Scientist: The target is a DUF2442 domain-containing protein from the PVC group.

Target sequence: MNYDVVTVEHVDGLRLKLSFADGASGEVDFKPFIDKGGVFSVLLDVEQFKLYSIDPDWNTITWNDGELDIAPETLYFEATGAWPNKEQILNVAETPPEYGSSSSK

Starting binder: QTILERLREAMSEAYASGNLDPEAIYRRFRAIFREYGLELSRSAFDRVADELVKIHSYGALRRLLERVRAAQ

The predicted pose of the binder on its target:
């Protein structure tokens, strides 16, 4: 997908710089996500926050052995200010973005 | 197609459209689970609802599925 996360770099605090498969990049402040609490509260510790990786199945940032993640579409929006257009698996110009679109090729 | 892929696509569509009503998402998830012979309780959904609609977490979908299977 064009919004797949390709690189992640820690900037400072709870901020990471991301690059995406379409060549876009941007910084994301993760404090609003972490302030929602729950399972994400462990990332208030910057040393835990810095232990990120890229999930090979979802192509997004993950923490805590895969238990914590944020969808790559949302990271793309936070980094760039624009919601990503789906990369064309089926040529999006002819097919609505709903499930079952494989039957409309 | 796996149940997790179905749930992921449902959340991707909800975020793309801005339609993040938890009741609508619950009903869609319940219908998806029923296609696979599983029943999604509202209480199981409510445990992950904020992670889905406020954070957009795909890992929450795996945890939801595990809870639903354990309740069978």
């Amino acid at each position: 997908m064009n919004y797949d996360v390709v690189t992640v770099e820690h900037v400072d605090g709870l901020r990471l710089k991301l690059s995406f498969a379409d060549g876009a990049s941007g910084e994301v402040d993760f404090k609003p996500f972490i302030d929602k609490g729950g399972v994400f509260s462990v990332l208030l510790d910057v040393e835990q926050f810095k232990l990120y990786s890229i999930d090979p199945d979802w192509n997004t940032i993950t923490w805590n052995d895969g238990e914590l993640d944020i969808a790559p579409e949302t990271l793309y929006f936070e980094a760039t200010g624009a919601w990503p257009n789906k990369e064309q698996i089926l040529n999006v110009a002819e097919t609505p973005p709903e499930y079952g679109s494989s039957s409309s090729k | 197609q796996t149940i997790l892929e179905r749930l992921r696509e449902a959340m991707s569509e909800a975020y793309a459209s801005g339609n993040l009503d938890p009741e609508a998402i619950y009903r869609r998830f319940r219908a998806i689970f029923r296609e696979y012979g599983l029943e999604l309780s509202r209480s199981a959904f409510d445990r992950v609802a904020d992670e889905l609609v406020k954070i957009h977490s795909y890992g929450a979908l795996r945890r939801l599925l595990e809870r639903v299977r354990a309740a069978q």

All structures and binding effects here are predicted from modelled interfaces, not measured.

Binder Arg6, in helix 1, has no steady target contact. Does R6Q weaken or strengthen binding?

Colleague: Neither; predicted binding is steady. Glutamine finds no partner either, so the starting binder remains the reference, our best so far.

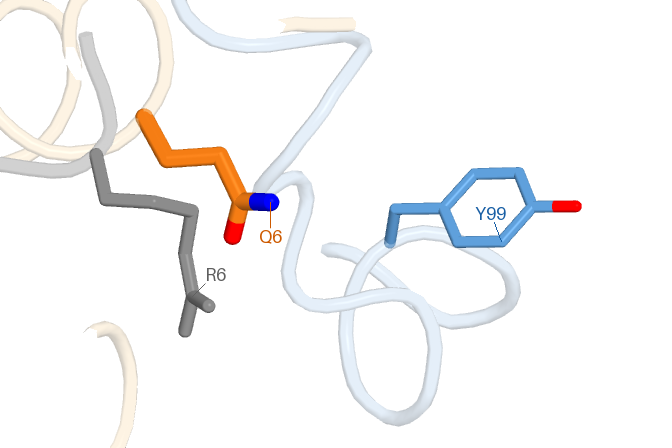
R6Q near target Tyr99, with the old side chain gray, the new one orange and target residues blue. Only one of the repeated predictions is pictured each time, with dashes for its possible hydrogen bonds; the description keeps to bonds found in a majority of the models.

Scientist: Next come R6W and H56I. Binder His56, in a loop, pairs backbones with target Ala71, hydrogen-bonds to Thr74 and packs against both and Glu73. How is the interaction altered?

Colleague: It is predicted to diminish, with no reliable pose. Isoleucine cannot make histidine's side-chain hydrogen bond, a plausible cause, though the tryptophan may contribute.

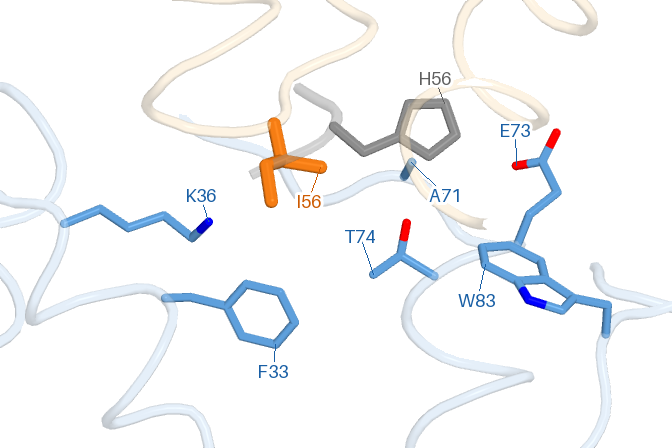
H56I with target Ala71, Glu73 and Thr74.

Scientist: Binder Lys54 grazes target Lys36, and binder Ala60 grazes target Asp69. Which direction does binding move with K54Y and A60H?

Colleague: Nowhere; the prediction stays flat. The pose shifts, Tyr54 makes a backbone hydrogen bond to target Lys36, and His60 brushes target Val39 and Glu67. Gains and losses elsewhere may cancel.

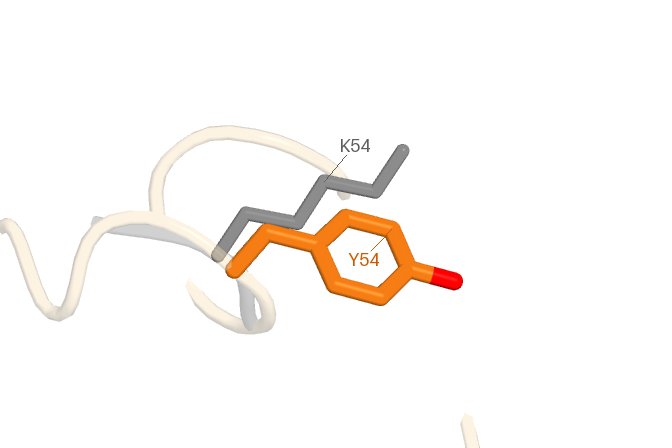
K54Y, with the old binder laid onto the new pose and no target residue close enough to draw.

Scientist: Binder Gln1 has no steady contact, while Arg8 rests against target Trp58. Do Q1A and R8E weaken or strengthen binding?

Colleague: Neither, in the model. Neither new residue holds a contact, so the arginine's packing seems dispensable.

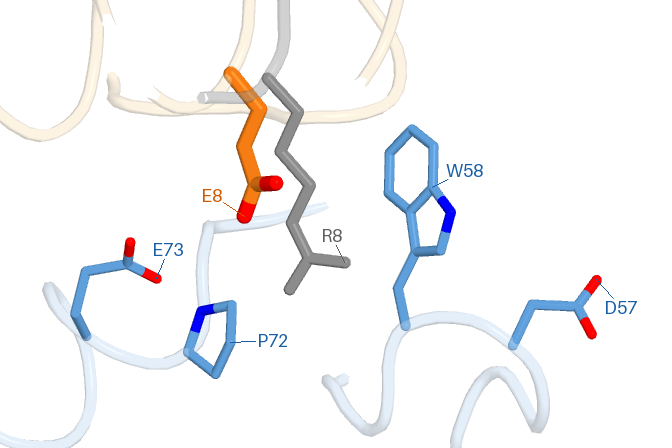
R8E with target Asp57, Trp58, Pro72 and Glu73.

Scientist: Binder Tyr15 packs against target Trp83, and binder Glu51 skims target Val39 and Phe40. What do Y15D and E51M do to the interaction?

Colleague: They diminish it in the prediction, and the pose becomes uncertain. Aspartate would put a charge where a ring meets tryptophan, but the effects aren't separated.

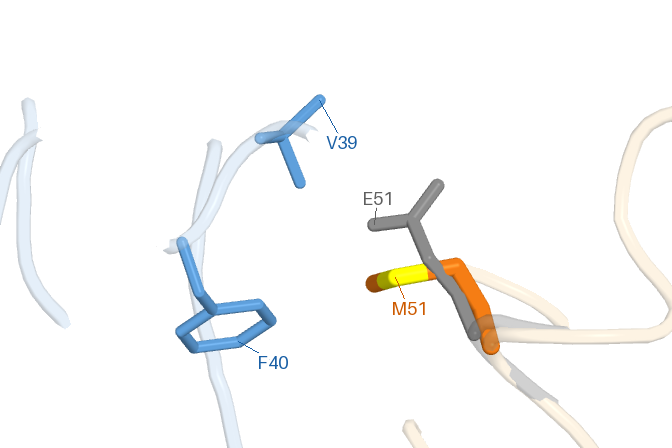
E51M with target Val39 and Phe40.

Scientist: Which way does binding move with R6N, at the binder's unpartnered Arg6?

Colleague: Modelled binding stays flat. Asparagine makes no lasting contact, suggesting this position lies outside the interface.

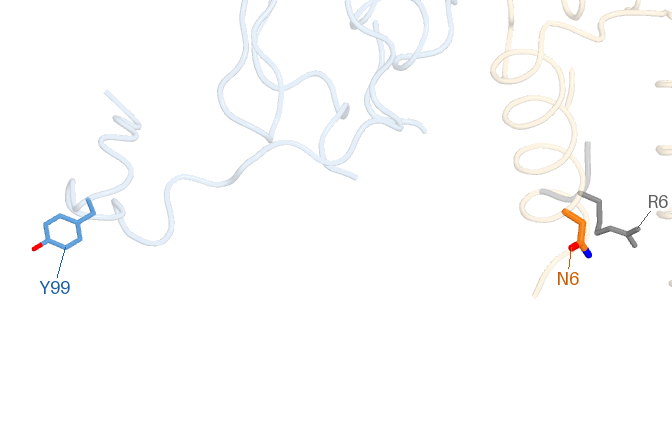
R6N near target Tyr99.

Scientist: Y15K replaces the ring against target Trp83, and comes with Y58H. Binder Tyr58, in helix 4, packs against target Trp58, Ala71, Pro72 and Glu73, hydrogen-bonding to Glu73 and, through its backbone, Asp69. Weaker or stronger?

Colleague: Weaker, by prediction, with no dependable pose. Both replacements trade a large ring for something more polar, so either could cost packing.

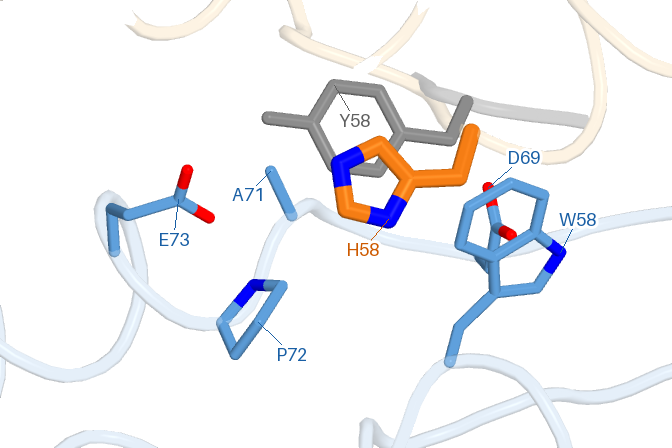
Y58H with target Trp58, Asp69, Ala71, Pro72 and Glu73.

Scientist: How does E51I alter the interaction, given binder Glu51's faint contact with target Val39 and Phe40?

Colleague: It leaves the computed interaction unaltered. Isoleucine makes no steady contact. That tolerance points toward Y15D as the trouble in the earlier pair.

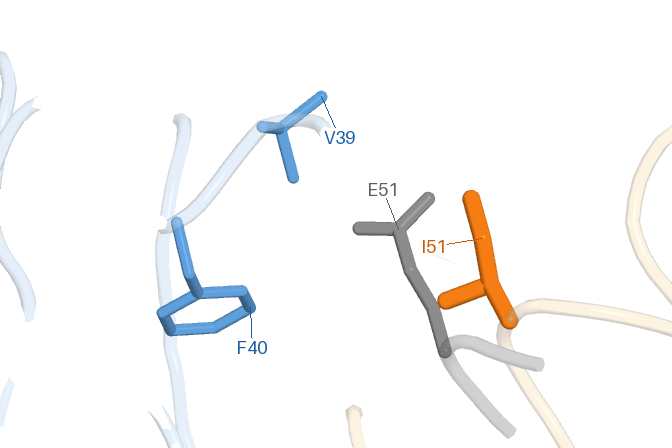
E51I with target Val39 and Phe40.

Scientist: Binder Arg8 lies against target Trp58, and binder Ile55, in helix 3, against target Lys36 and Phe40. Where does binding go with R8E and I55K?

Colleague: Sharply downward in the prediction, without a trustworthy pose. R8E was tolerated before, so suspicion falls on Lys55, which brings a positive charge toward the target's phenylalanine and lysine.

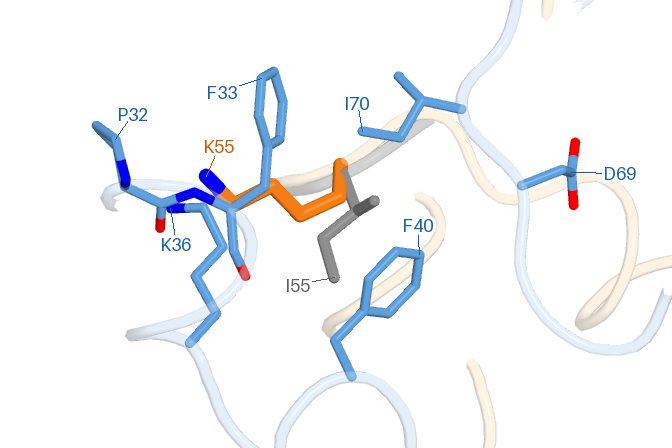
I55K laid onto the earlier design's pose, with target Phe33, Lys36 and Phe40.

Scientist: Binder Glu9 has no steady partner, while Tyr58 covers target Trp58 and Ala71 through Glu73. Do E9M and Y58W weaken or strengthen binding?

Colleague: Neither; predicted binding holds. Met9 stays unengaged. The new tryptophan loses target Glu73 but keeps the other packing and the backbone bond to Asp69, so a large ring may matter more than the hydroxyl.

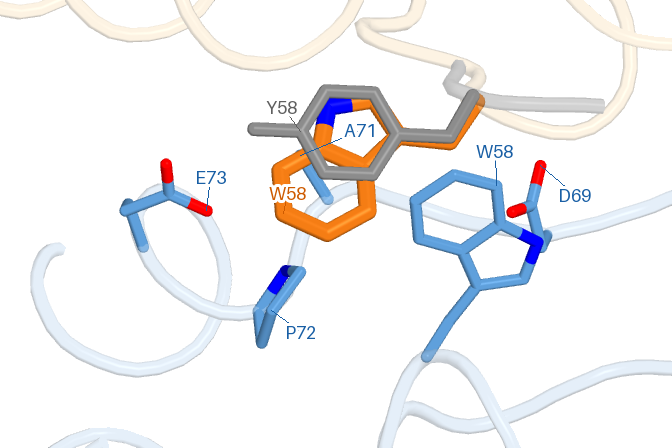
Y58W with target Trp58, Asp69, Ala71, Pro72 and Glu73.

Scientist: Binder Arg47 has no steady contact, and Gly59, in helix 4, offers only a backbone hydrogen bond to target Asp69. How do R47E and G59Q alter the interaction?

Colleague: The predicted interaction is enhanced, and this mutant becomes the reference. Gln59 keeps that bond, hydrogen-bonds to target Asp55 and packs against Gly66, Glu67 and Asp69. Binder Arg62 gains a salt bridge to target Asp57. Glutamine plausibly fills space that glycine left empty, though the contactless Glu47 could also contribute.

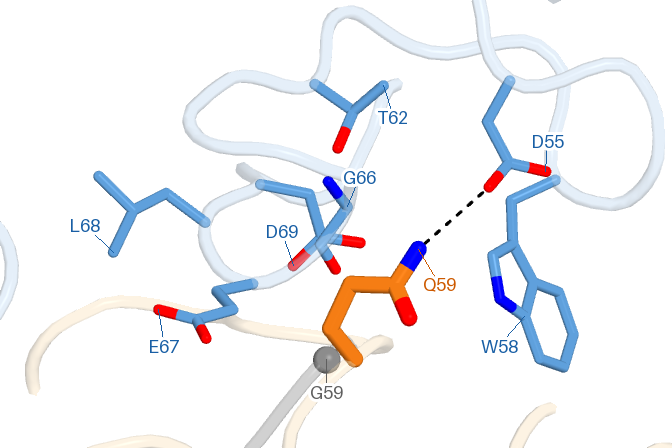
G59Q with target Asp55, Gly66, Glu67 and Asp69.

Scientist: Binder Ala16, in helix 1, only just reaches target Trp83. Which direction does binding move with A16I?

Colleague: Upward in the model, so A16I joins the reference. Isoleucine packs against target Glu73, Trp83, Pro84 and Lys86. The larger hydrophobic side chain probably covers a patch that alanine was too short to fill.

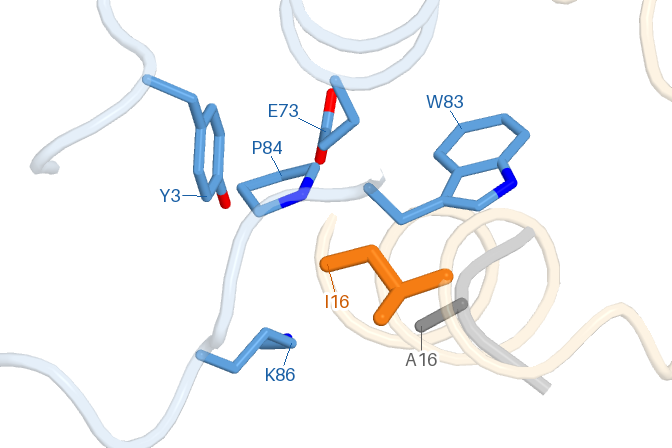
A16I with target Glu73, Trp83, Pro84 and Lys86.

Scientist: Does R8P weaken or strengthen binding, with binder Arg8 resting against target Trp58?

Colleague: It greatly weakens predicted binding. Proline still touches that tryptophan, and binder Tyr58 loses its packing with target Glu73. The contacts explain little; proline, lacking a backbone NH, probably disrupts helix 1.

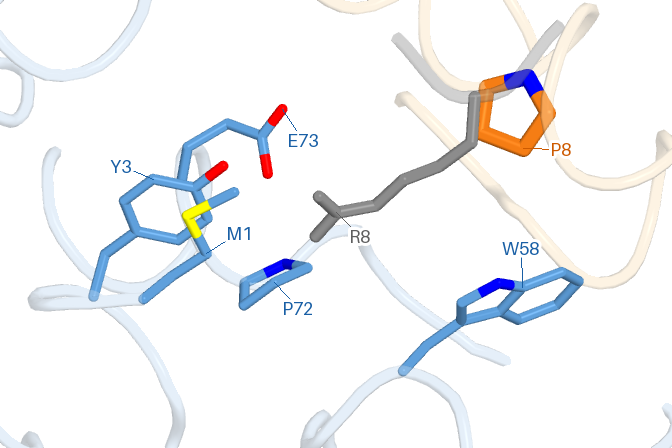
R8P with target Tyr3, Trp58, Pro72 and Glu73.

Scientist: Binder Arg8 meets target Trp58, and binder Tyr15 now meets target Ala71 and Trp83. What do R8W and Y15I do to the interaction?

Colleague: It is diminished in the prediction. Each keeps its tryptophan contact, but Ile15 misses target Ala71, and binder Arg62 loses its salt bridges to target Asp55 and Asp57. Shorter reach at 15 or bulk at 8 might unsettle the fit.

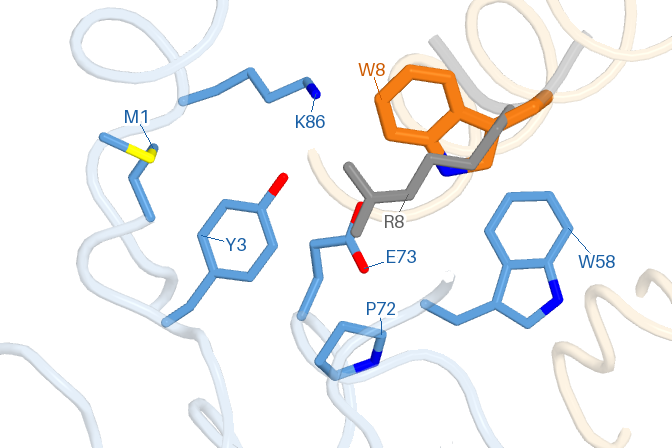
R8W with target Tyr3, Trp58, Pro72 and Glu73.

Scientist: Binder Ser12 hydrogen-bonds to target Tyr3 and Glu73, and binder His56 to target Ala71 and Thr74. Which way does binding go with S12D and H56F?

Colleague: Far downward, by prediction, and the pose is unresolved. Aspartate could repel target Glu73, while phenylalanine's ring cannot hydrogen-bond to Thr74. Either might be responsible.

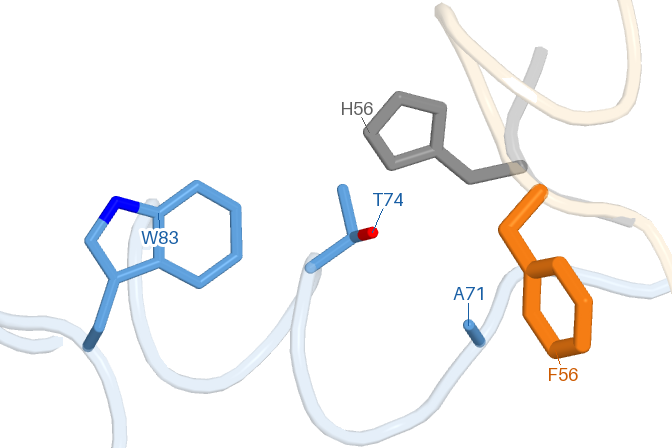
H56F with target Ala71, Thr74 and Trp83.

Scientist: Binder Arg8 packs against target Trp58, and binder Lys54 has a backbone hydrogen bond to target Lys36. Do R8K and K54E weaken or strengthen binding?

Colleague: They strengthen modelled binding, and both enter the reference. Lys8 keeps the packing, hydrogen-bonds to target Tyr3 and forms a salt bridge with Glu73. Glu54 has no steady contact. Lysine's compact charged tip may fit better than arginine's broad one, though neither replacement is tested alone.

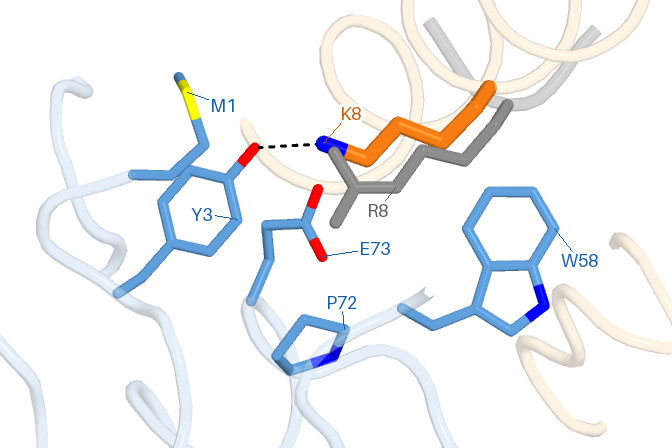
R8K with target Tyr3, Trp58 and Glu73.

Scientist: Binder Ser57, in the loop before helix 4, hydrogen-bonds to target Asp69. How does S57H alter the interaction?

Colleague: The computed interaction is greatly diminished. Histidine keeps that bond, adds others to the backbone of target Glu67 and Asp69, and packs against Phe40 and Leu68. Yet binder Lys8 loses target Tyr3 and Glu73. The ring may be too bulky here, nudging the binder out of place.

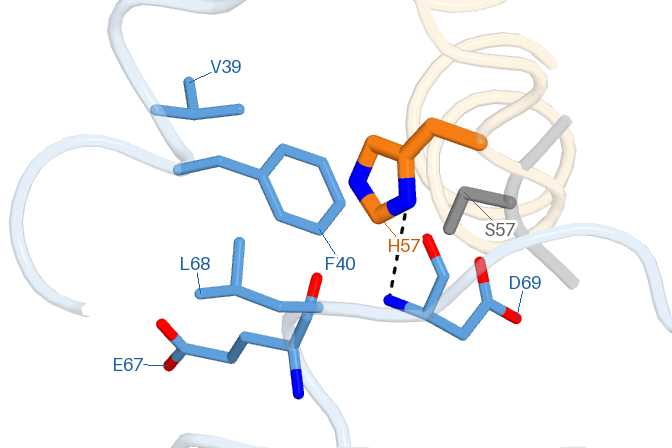
S57H with target Phe40, Glu67, Leu68 and Asp69.

Scientist: Binder Glu13 packs against target Ile89, and binder Tyr58 spans target Trp58 and Ala71 through Glu73. Where does binding move with E13D and Y58H?

Colleague: Steeply downward in the prediction. The shorter Asp13 loses its contact, and His58 retains only target Ala71 and the backbone bond to Asp69. Binder Lys8 again loses its polar partners. Both mutants carrying Y58H fare badly, suggesting histidine is too small, though it never appears alone.

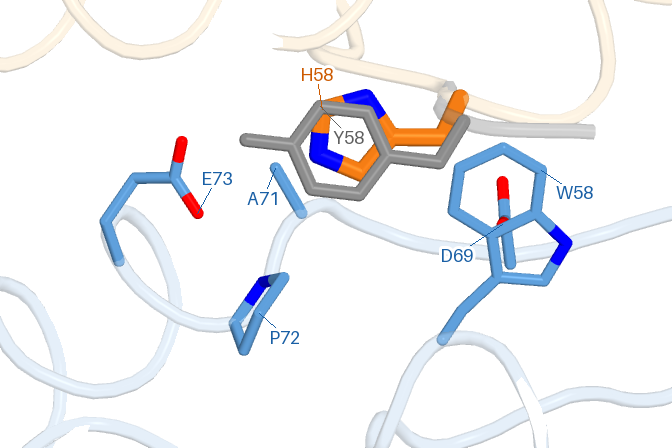
Y58H with target Trp58, Asp69, Ala71, Pro72 and Glu73.

Scientist: Binder Gln59 hydrogen-bonds to target Asp55, Gly66 and Asp69. Binder Arg62 forms salt bridges with target Asp55 and Asp57 and packs against Trp58. Do Q59K and R62I weaken or strengthen binding?

Colleague: They weaken predicted binding considerably. Lys59 keeps similar contacts and forms a salt bridge with target Asp55, but Ile62 retains only target Trp58, and binder Lys8's polar contacts vanish. Leaving target Asp57 without its positive partner is a plausible cause, although Q59K may share the blame.

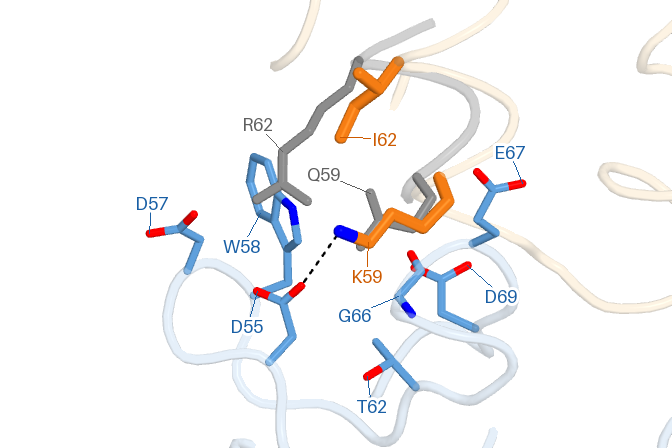
Q59K and R62I with target Asp55, Asp57, Trp58, Gly66 and Asp69.

Scientist: Which design is best overall?

Colleague: The reference carrying R8K, A16I, R47E, K54E and G59Q. Its interface is confidently modelled, and its predicted binding is far better than the start's.

Final binder: QTILERLKEAMSEAYISGNLDPEAIYRRFRAIFREYGLELSRSAFDEVADELVEIHSYQALRRLLERVRAAQ

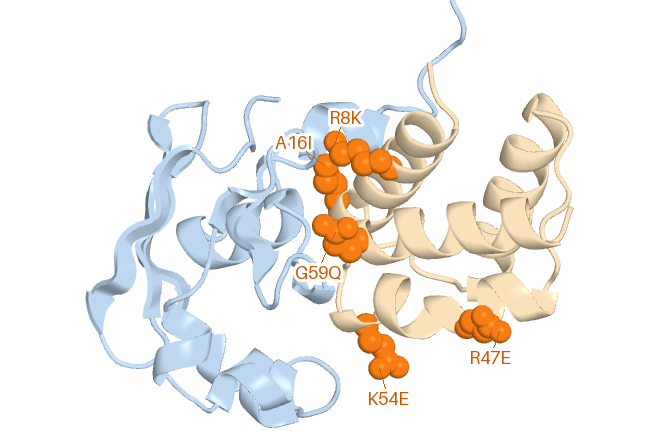
The final complex, with the target pale blue, the binder pale orange and side chains that differ from the start as orange spheres.

Scientist: What does this target want from a binder?

Colleague: In helix 1, the predictions favor Lys8 reaching target Tyr3 and Glu73, Ser12 hydrogen-bonding to Glu73, and Tyr15 and Ile16 covering the patch around target Trp83.

Further along, they favor hydrophobic Ile55 against target Phe40, hydrogen-bonding His56 at target Thr74, and small Ser57 at target Asp69. Binder position 58 suits a large aromatic over target Trp58 and Pro72, while Gln59 and Arg62 complement the acidic patch around target Asp55 and Asp57. Binder positions 6 and 51 appear more forgiving.

The clearest things to avoid are proline at binder position 8 and histidine's bulk at 57. Paired replacements also caution against charge at 12, 15 or 55, a smaller ring at 58, and hydrophobic side chains at 56 or 62.